# Fitting an antibody to an ArsR-type domain

A leucine on one of the target's helices sits at the heart of this site, with an asparagine beside it, histidines a turn away and charged residues around the rim. The target is a bacterial HTH ArsR-type domain-containing protein, and the binder is an antibody Fv.

Target sequence: MKKTASAFKAIGEPNRLKIVELLSSGEKCVCEIEAALDLPQNLVSHHLRVLREADLITVCCEAQWKHYSLNKKSINSLAKNLQNLTHKKCSNISPRKSCTL

Starting antibody: VH: DVQLQESGPSLVKPSQTLSLTCSVTGDPSIRDSVSWIRKFPGNRLEYMGYVNYRDKTFYNPSLKSRISITRDTSKNQYYLDLNSVTTEDTATYYCANSDFDYWGQGTLVTVSA VL: DIVLTQSPATLSVTPGNSVSLSCRASQSISDLLHWYQQKSHESPRLLIKYLTERVSGIPSRFSGSGSGTDFTLSINSVETEDFGMYFCQQLQTLPFTFGGGTKLEIK

Backbone model:
Amino acid sequence: MKKTASAFKAIGEPNRLKIVELLSSGEKCVCEIEAALDLPQNLVSHHLRVLREADLITVCCEAQWKHYSLNKKSINSLAKNLQNLTHKKCSNISPRKSCTL
Amino acid sequence: DVQLQESGPSLVKPSQTLSLTCSVTGDPSIRDSVSWIRKFPGNRLEYMGYVNYRDKTFYNPSLKSRISITRDTSKNQYYLDLNSVTTEDTATYYCANSDFDYWGQGTLVTVSA
Amino acid sequence: DIVLTQSPATLSVTPGNSVSLSCRASQSISDLLHWYQQKSHESPRLLIKYLTERVSGIPSRFSGSGSGTDFTLSINSVETEDFGMYFCQQLQTLPFTFGGGTKLEIK
Repeated sequence: MKKTASAFKAIGEPNRLKIVELLSSGEKCVCEIEAALDLPQNLVSHHLRVLREADLITVCCEAQWKHYSLNKKSINSLAKNLQNLTHKKCSNISPRKSCTL
Repeated sequence: DVQLQESGPSLVKPSQTLSLTCSVTGDPSIRDSVSWIRKFPGNRLEYMGYVNYRDKTFYNPSLKSRISITRDTSKNQYYLDLNSVTTEDTATYYCANSDFDYWGQGTLVTVSA
Repeated sequence: DIVLTQSPATLSVTPGNSVSLSCRASQSISDLLHWYQQKSHESPRLLIKYLTERVSGIPSRFSGSGSGTDFTLSINSVETEDFGMYFCQQLQTLPFTFGGGTKLEIK
């Protein structure tokens, strides 16, 4: 529950969601990510750090360049967690409770 | 460590172009970007824009038709041009790095007839 | 543009007491907030970046907290060197706007 909430918090920010969307088409180097975003490079690095710490992206170093990919296992697990909430059936429907002030 | 310093005229006449230089020294990153910020009388700060190491820019829409930010990589210098100034452009002008942890000392520019 | 509203505009405090400075954003900015100190005739000094990350060399009596739209800079046991202006800045959406500032002064 706490790990799931942290992951949603990480992707629930517009810039970080854009990075995740960019990586949906495959692995990108850091310079491709920076070119796609309208932000200073250190702010891009901050967002990548938040996503990696939430286990939503992975990094691979090739020589002196960093390459980023979606962590598909982590993202699929989040999607399953949400879908499981919608599949739970109410076997007994309780009467609607009136709100008290 | 990174050091930034603004330079340029302290007095500019209305309708002229304000031109400032930010010189970056110390241990600058080749991937650095520079932002320009100004502080009006009365302590209001305004983010003006930036240029990055690939010459990509952002300009505050409030200034978009008047502002230009450029750089010279061989000199580690960044330039602010603000066209058609009025007395309302009187402010202290700062340059800062992309993390905003290094700022120049600021230069006061007065726009006066 | 995201508007940052700082309150109070002026805060008078006796050295040794603790204070809290407020910054409120017009929309959620997540944890993308910087805090600055600016003394007369000086450039802004970054104190806290990204809500809670104290910059190297900043005393531990400074701390940031909050989330979303409501943010606080806390100064425990204010010292005489702490008097001056304090600004917040959001870094979610360009232009990276600043708050109007809080003046911290001796009571």

Nothing here is measured: structures and binding effects alike are computational predictions. Numbering runs sequentially along each chain. Antibody residues are marked heavy or light, and the rest belong to the target.

That leucine, Leu43, initially lies against light Tyr50, Leu91 and Phe96, while the heavy chain reaches target Glu34, Asp38, Pro40 and Asn42. Each step is compared with the reference, the best design so far, and only improvements carry forward.

## The histidines and the acidic rim

Step 1. With tyrosine in place of light Leu32 and alanine in place of light Leu51, does the antibody retain less affinity?

Prediction: Yes, far less. Light Leu32, in CDR-L1, rests against Glu13 and His47, while light Leu51 has no lasting contact. The variant cannot be placed reliably, so its contacts offer no explanation.

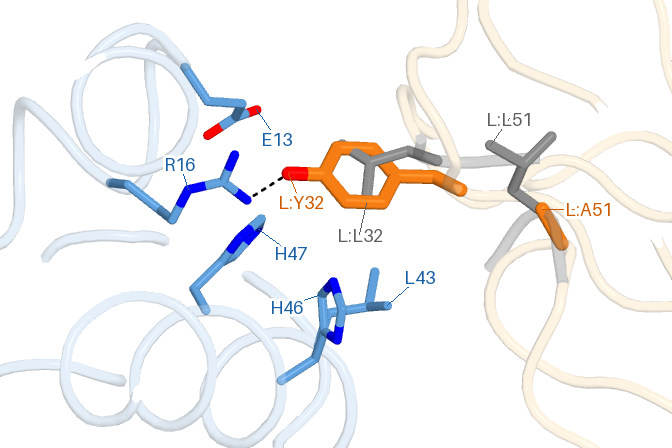
Light Leu32 to tyrosine and Leu51 to alanine, with target Glu13 and His47; old side chains are gray, new ones orange and target residues blue. The close-ups each come from a single predicted structure, whose polar contacts are dashed; only those that persist from model to model count as bonds in the text.

Step 2. How does binding change with asparagine in place of heavy Ser98 and glutamate in place of light Asp31?

Prediction: It tightens, and both replacements enter the reference. Light Asp31 only grazes Arg16 and His46, whereas the longer glutamate forms a salt bridge with Arg16 and both packs against and hydrogen-bonds to His46. Heavy Asn98 stays against Asn42 without serine's hydrogen bond. Glutamate's reach plausibly helps, but neither replacement is tested alone.

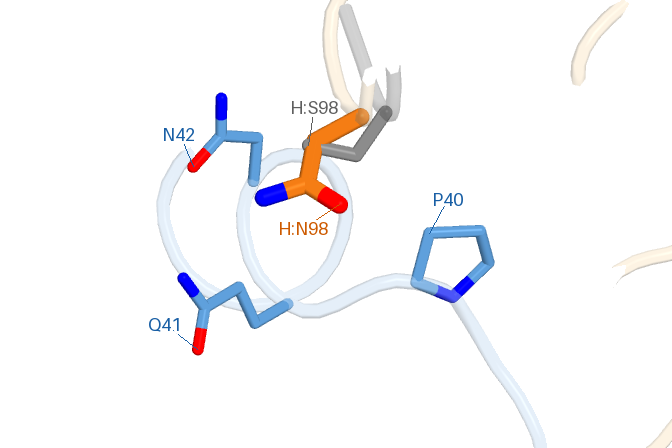
Heavy Ser98 to asparagine, with target Pro40, Gln41 and Asn42.

Step 3. Would aspartate in place of light Ser30 and tyrosine in place of light Leu32 help or hurt?

Prediction: Hurt, badly. Tyrosine hydrogen-bonds to Glu13 and His47 and leans on Leu43, while aspartate loses serine's faint contact with Glu13 and Arg16. Heavy-chain packing on Asp38 and Asn42 also loosens, suggesting that the new bonds come at a cost elsewhere.

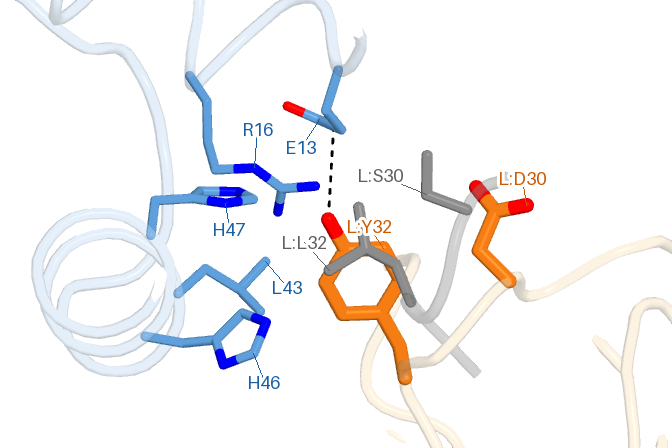
Light Leu32 to tyrosine and Ser30 to aspartate, with target Glu13, Arg16 and His47.

Step 4. Do arginine in place of heavy Lys56 and methionine in place of light Tyr50 make binding less effective?

Prediction: No, about equally effective, so the reference stands. Arginine preserves the salt bridge to Asp38 and also reaches Ala35. Methionine keeps tyrosine's contact with His46 but loses Leu43. Gains and losses may cancel.

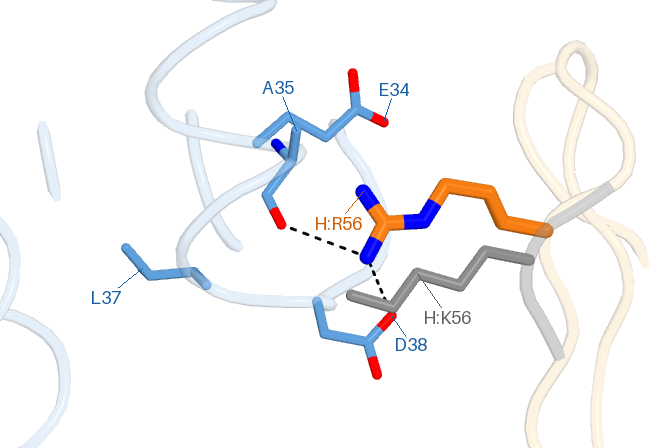
Heavy Lys56 to arginine, with target Ala35 and Asp38.

Step 5. With glutamate in place of heavy Asp32 and glycine in place of light Tyr50, does the antibody become less sticky?

Prediction: Yes, much less. Glycine has no side chain to cover Leu43 and His46, which probably leaves a gap. Glutamate loses aspartate's marginal contact with Gln41.

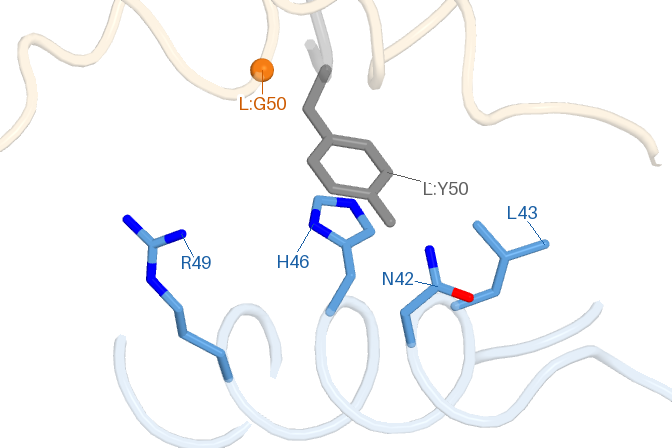
Light Tyr50 to glycine, with target Leu43 and His46.

Step 6. Does affinity fall with tyrosine in place of heavy Asp32 and tryptophan in place of heavy Tyr53?

Prediction: No, it stays about level, and neither is kept. Tryptophan preserves the hydrogen bond to Glu34 and adds packing against Cys31, while the new tyrosine gives up a faint contact with Gln41.

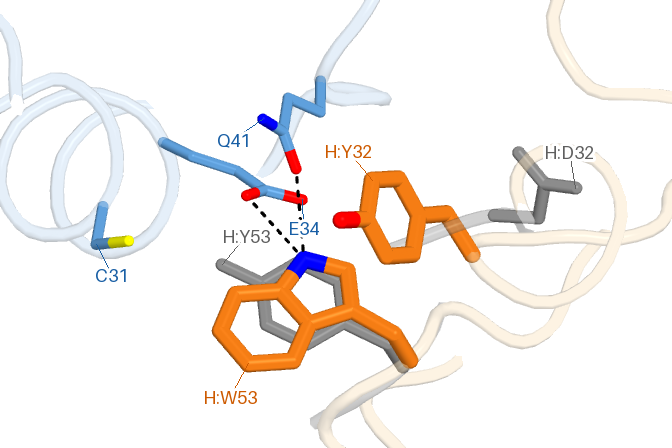
Heavy Tyr53 to tryptophan and Asp32 to tyrosine, with target Cys31, Glu34 and Gln41.

Step 7. How does the antibody bind with tyrosine in place of heavy Arg54 and valine in place of light Leu32?

Prediction: More weakly than the reference. Where arginine skims Ala35, tyrosine packs against Glu34 and Ala35 and hydrogen-bonds to Glu34 and the Cys31 backbone. However, heavy Tyr53 loses its own bond to Glu34, and the shorter valine surrenders leucine's packing on Glu13 and His47.

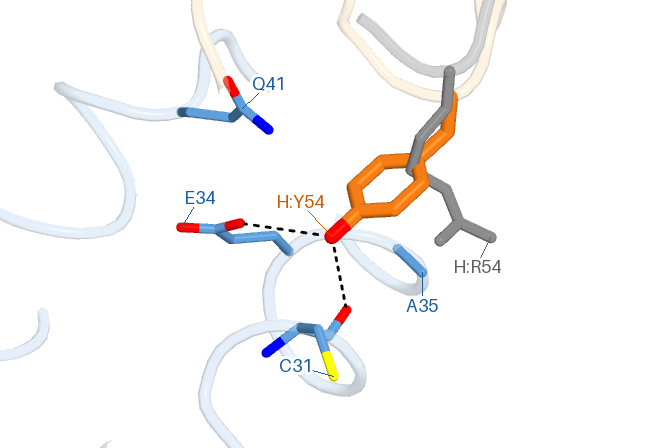
Heavy Arg54 to tyrosine, with target Cys31, Glu34 and Ala35.

## From the Pro40 loop across to Arg16

Step 8. Would glycine in place of light Tyr50 and phenylalanine in place of light Leu94 help or hurt?

Prediction: Hurt, severely. Tyrosine's contacts with Leu43 and His46 vanish again, and the antibody shifts on the target. Phenylalanine merely brushes Pro40, much as leucine brushes Asp38 and Leu39. Both glycine variants fare poorly, suggesting that light position 50 needs bulk.

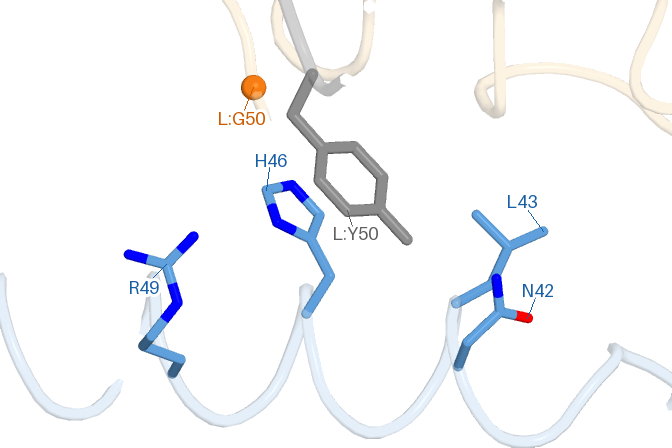
Light Tyr50 to glycine, with target Leu43, His46 and Arg49.

Step 9. Do alanine in place of light Leu51 and threonine in place of light Leu94 make binding less effective?

Prediction: No, more effective, and both join the reference. Neither new residue holds a target contact, and light Leu94's glancing ones disappear. Light Ser30 now packs against Glu13, but the contacts explain little. Alanine's presence here points to tyrosine as the likelier problem in step 1.

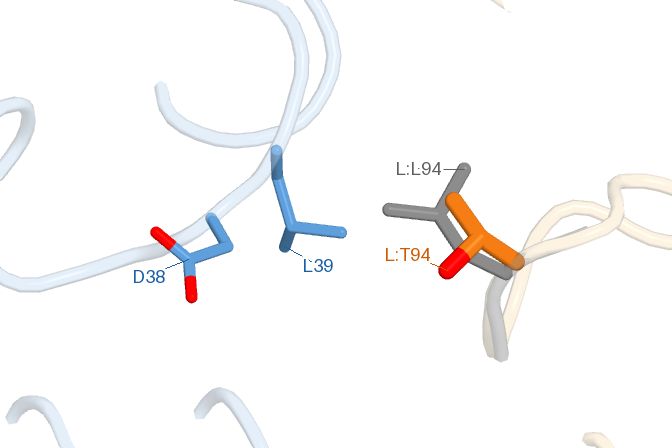
Light Leu94 to threonine, with target Asp38 and Leu39.

Step 10. Is the antibody less sticky with leucine in place of heavy Ser33 and aspartate in place of light Glu31?

Prediction: Yes, far less. Leucine presses on Pro40, which serine hardly reaches. Aspartate keeps the bonds to Arg16 and His46 but loses the packing on His46, and light Phe96 lets go of Leu39. Crowding at Pro40, the shorter acid or both could be responsible.

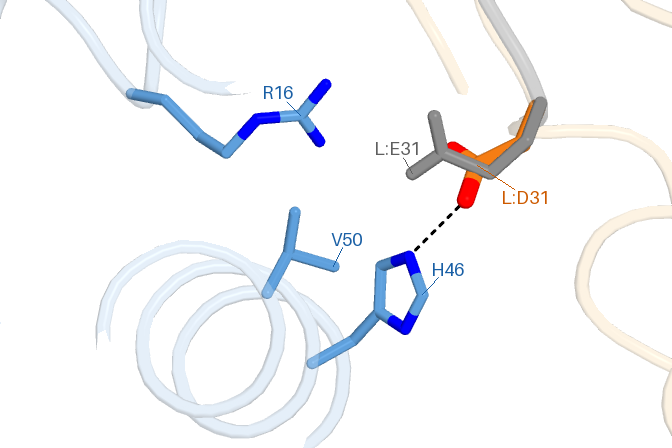
Light Glu31 to aspartate, with target Arg16 and His46.

Step 11. Does less affinity remain with valine in place of light Glu31 and phenylalanine in place of light Tyr50?

Prediction: Yes, much less. Valine cannot reproduce glutamate's bonds to Arg16 and His46, and phenylalanine removes the hydroxyl from the ring covering Leu43 and His46. No dependable bound arrangement emerges, so the cause stays uncertain.

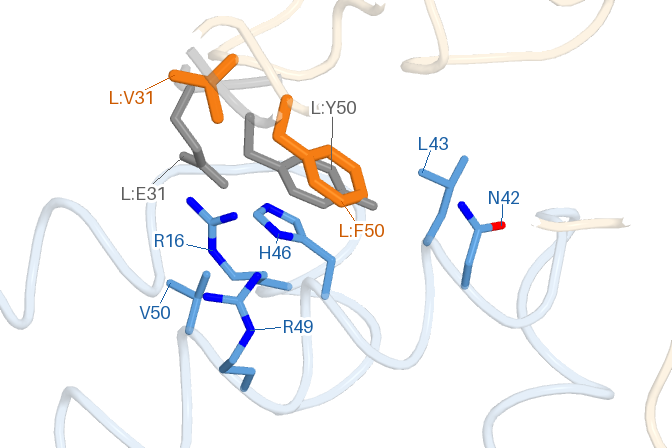
Light Tyr50 to phenylalanine and Glu31 to valine, with target Arg16, Leu43 and His46.

Step 12. How does binding compare with asparagine in place of light Leu32 and methionine in place of light Phe96?

Prediction: It is weaker. Asparagine trades packing on Glu13 and His47 for a hydrogen bond to Glu13. Methionine, in CDR-L3, keeps Pro40 and Leu43 but loses Leu39. Both replacements appear to thin the nonpolar cover.

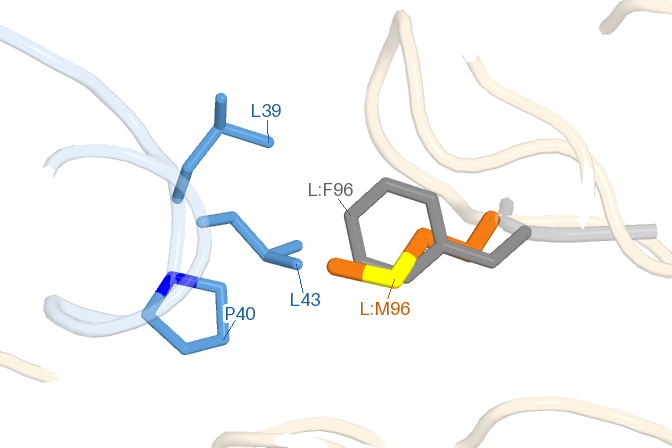
Light Phe96 to methionine, with target Leu39, Pro40 and Leu43.

## Around Asn42 and Glu13

Step 13. Would histidine in place of heavy Asn98 and glutamine in place of light Leu32 help or hurt?

Prediction: Hurt, greatly. Histidine packs against and hydrogen-bonds to Asn42, as asparagine does in the current reference. Glutamine keeps His47 and bonds to His46 but leaves Glu13. These modest changes do not explain so large a drop.

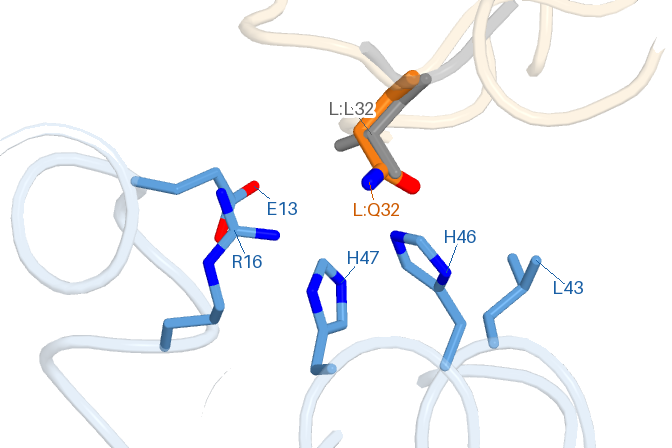
Light Leu32 to glutamine, with target Glu13, His46 and His47.

Step 14. Do asparagine in place of heavy Arg31 and lysine in place of light Gln92 make binding less effective?

Prediction: Yes, far less effective. Asparagine hydrogen-bonds to Gln41, which arginine only skims. With lysine, the backbone of light position 92 loses its hydrogen bond to Asn15, perhaps because the loop sits differently.

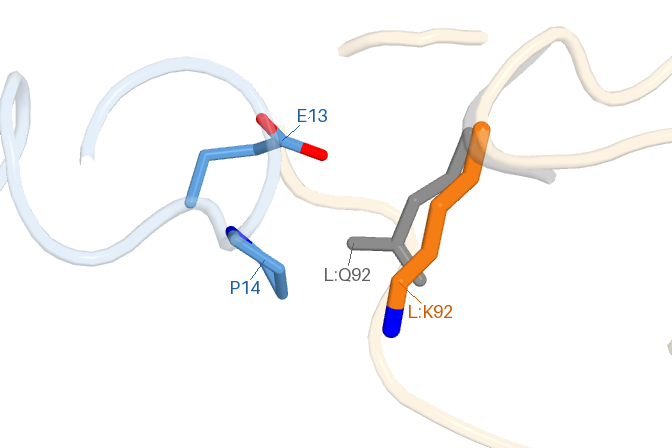
Light Gln92 to lysine, with target Glu13 and Pro14.

Step 15. With glutamate in place of heavy Ile30 and proline in place of heavy Val34, does the antibody become less sticky?

Prediction: No, stickier, and the reference takes both. Neither original CDR-H1 residue has a lasting contact. Glutamate now packs against and hydrogen-bonds to Asn42, heavy Asn98 moves from Asn42 to Pro40, and heavy Asp32 bonds to the Gln41 backbone. Proline stays off the target but may help shape the loop.

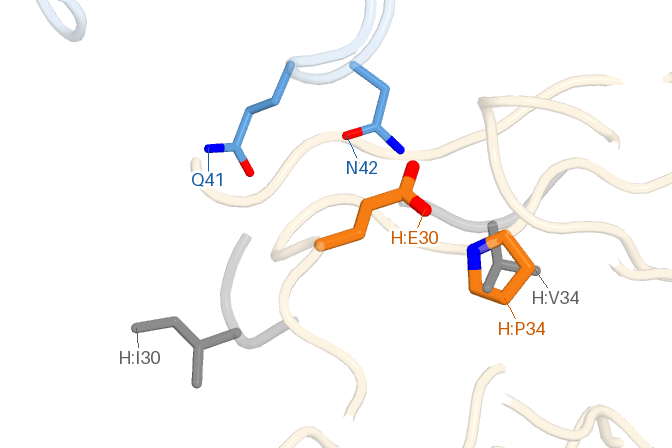
Heavy Ile30 to glutamate and Val34 to proline, with target Gln41 and Asn42 and the old antibody overlaid on the new pose.

Step 16. Is less affinity retained with tyrosine in place of both light Leu32 and light Gln92?

Prediction: Yes, far less. In the reference, these residues together engage Glu13, Asn15 and His47. The rings may crowd that corner, but the modelled complex is too uncertain to tell.

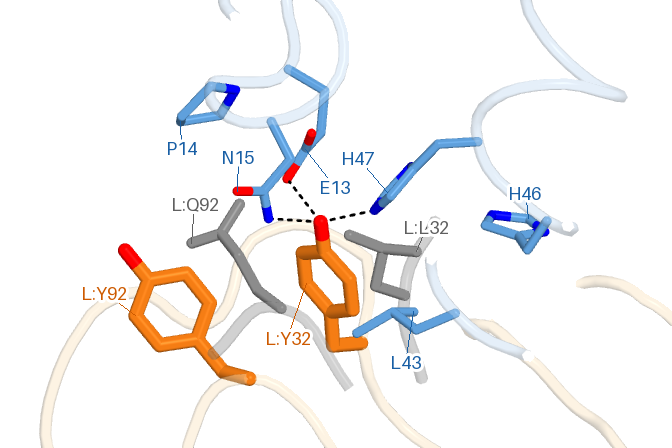
Light Leu32 and Gln92 to tyrosine, with target Glu13, Asn15 and His47.

Step 17. How does the antibody bind with asparagine in place of heavy Asp99 and tyrosine in place of light Leu32?

Prediction: Much more weakly. The original aspartate lies against Asn42 and the leucine against Glu13 and His47; the variant has no trustworthy placement. Tyrosine at light position 32 fares badly with every partner tried, making it the likely common cause.

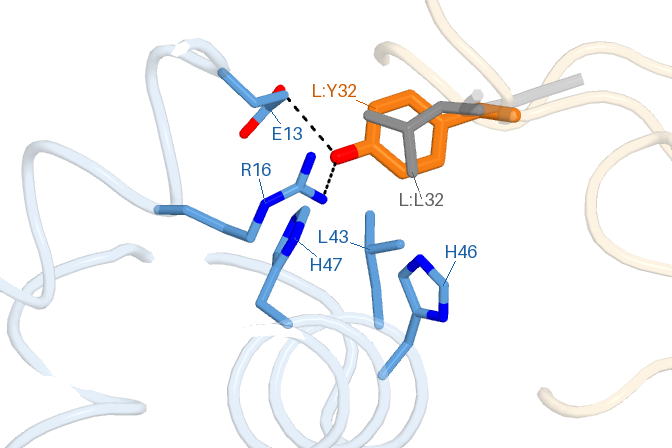
Light Leu32 to tyrosine, with target Glu13, Leu43 and His47.

## The whole interface

The best design comes from step 15 and is predicted to bind far better than the start. It carries heavy Glu30, Pro34 and Asn98 with light Glu31, Ala51 and Thr94.

Final antibody: VH: DVQLQESGPSLVKPSQTLSLTCSVTGDPSERDSPSWIRKFPGNRLEYMGYVNYRDKTFYNPSLKSRISITRDTSKNQYYLDLNSVTTEDTATYYCANNDFDYWGQGTLVTVSA VL: DIVLTQSPATLSVTPGNSVSLSCRASQSISELLHWYQQKSHESPRLLIKYATERVSGIPSRFSGSGSGTDFTLSINSVETEDFGMYFCQQLQTTPFTFGGGTKLEIK

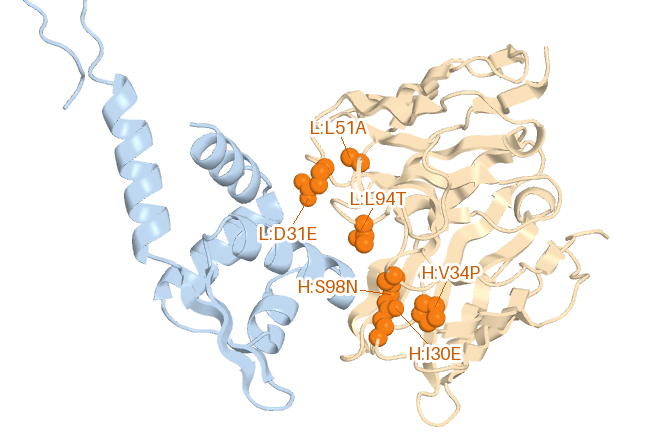
The final complex, target pale blue and antibody pale orange, with side chains that differ from the start as orange spheres.

Because replacements come in pairs, preferences at single positions are inferences. At the centre, the predictions favor nonpolar cover: light Leu91 and Phe96 on Leu43, heavy Tyr50 on Pro40, and light Leu32 against Glu13 and His47. Light position 50 suits a substantial side chain, with tyrosine retained and methionine apparently tolerated.

Around that core, they favor complementary charges: light Glu31 for Arg16, light Glu53 for Arg49, and lysine or arginine at heavy position 56 for Asp38. They also favor hydrogen bonds from heavy Glu30 to Asn42 and from light Gln92 to Glu13 and Asn15.

The predictions argue against glycine at light position 50, against shortening or neutralizing light Glu31, and against exchanging light Leu32 for an aromatic, polar or smaller residue, even one that offers a new hydrogen bond.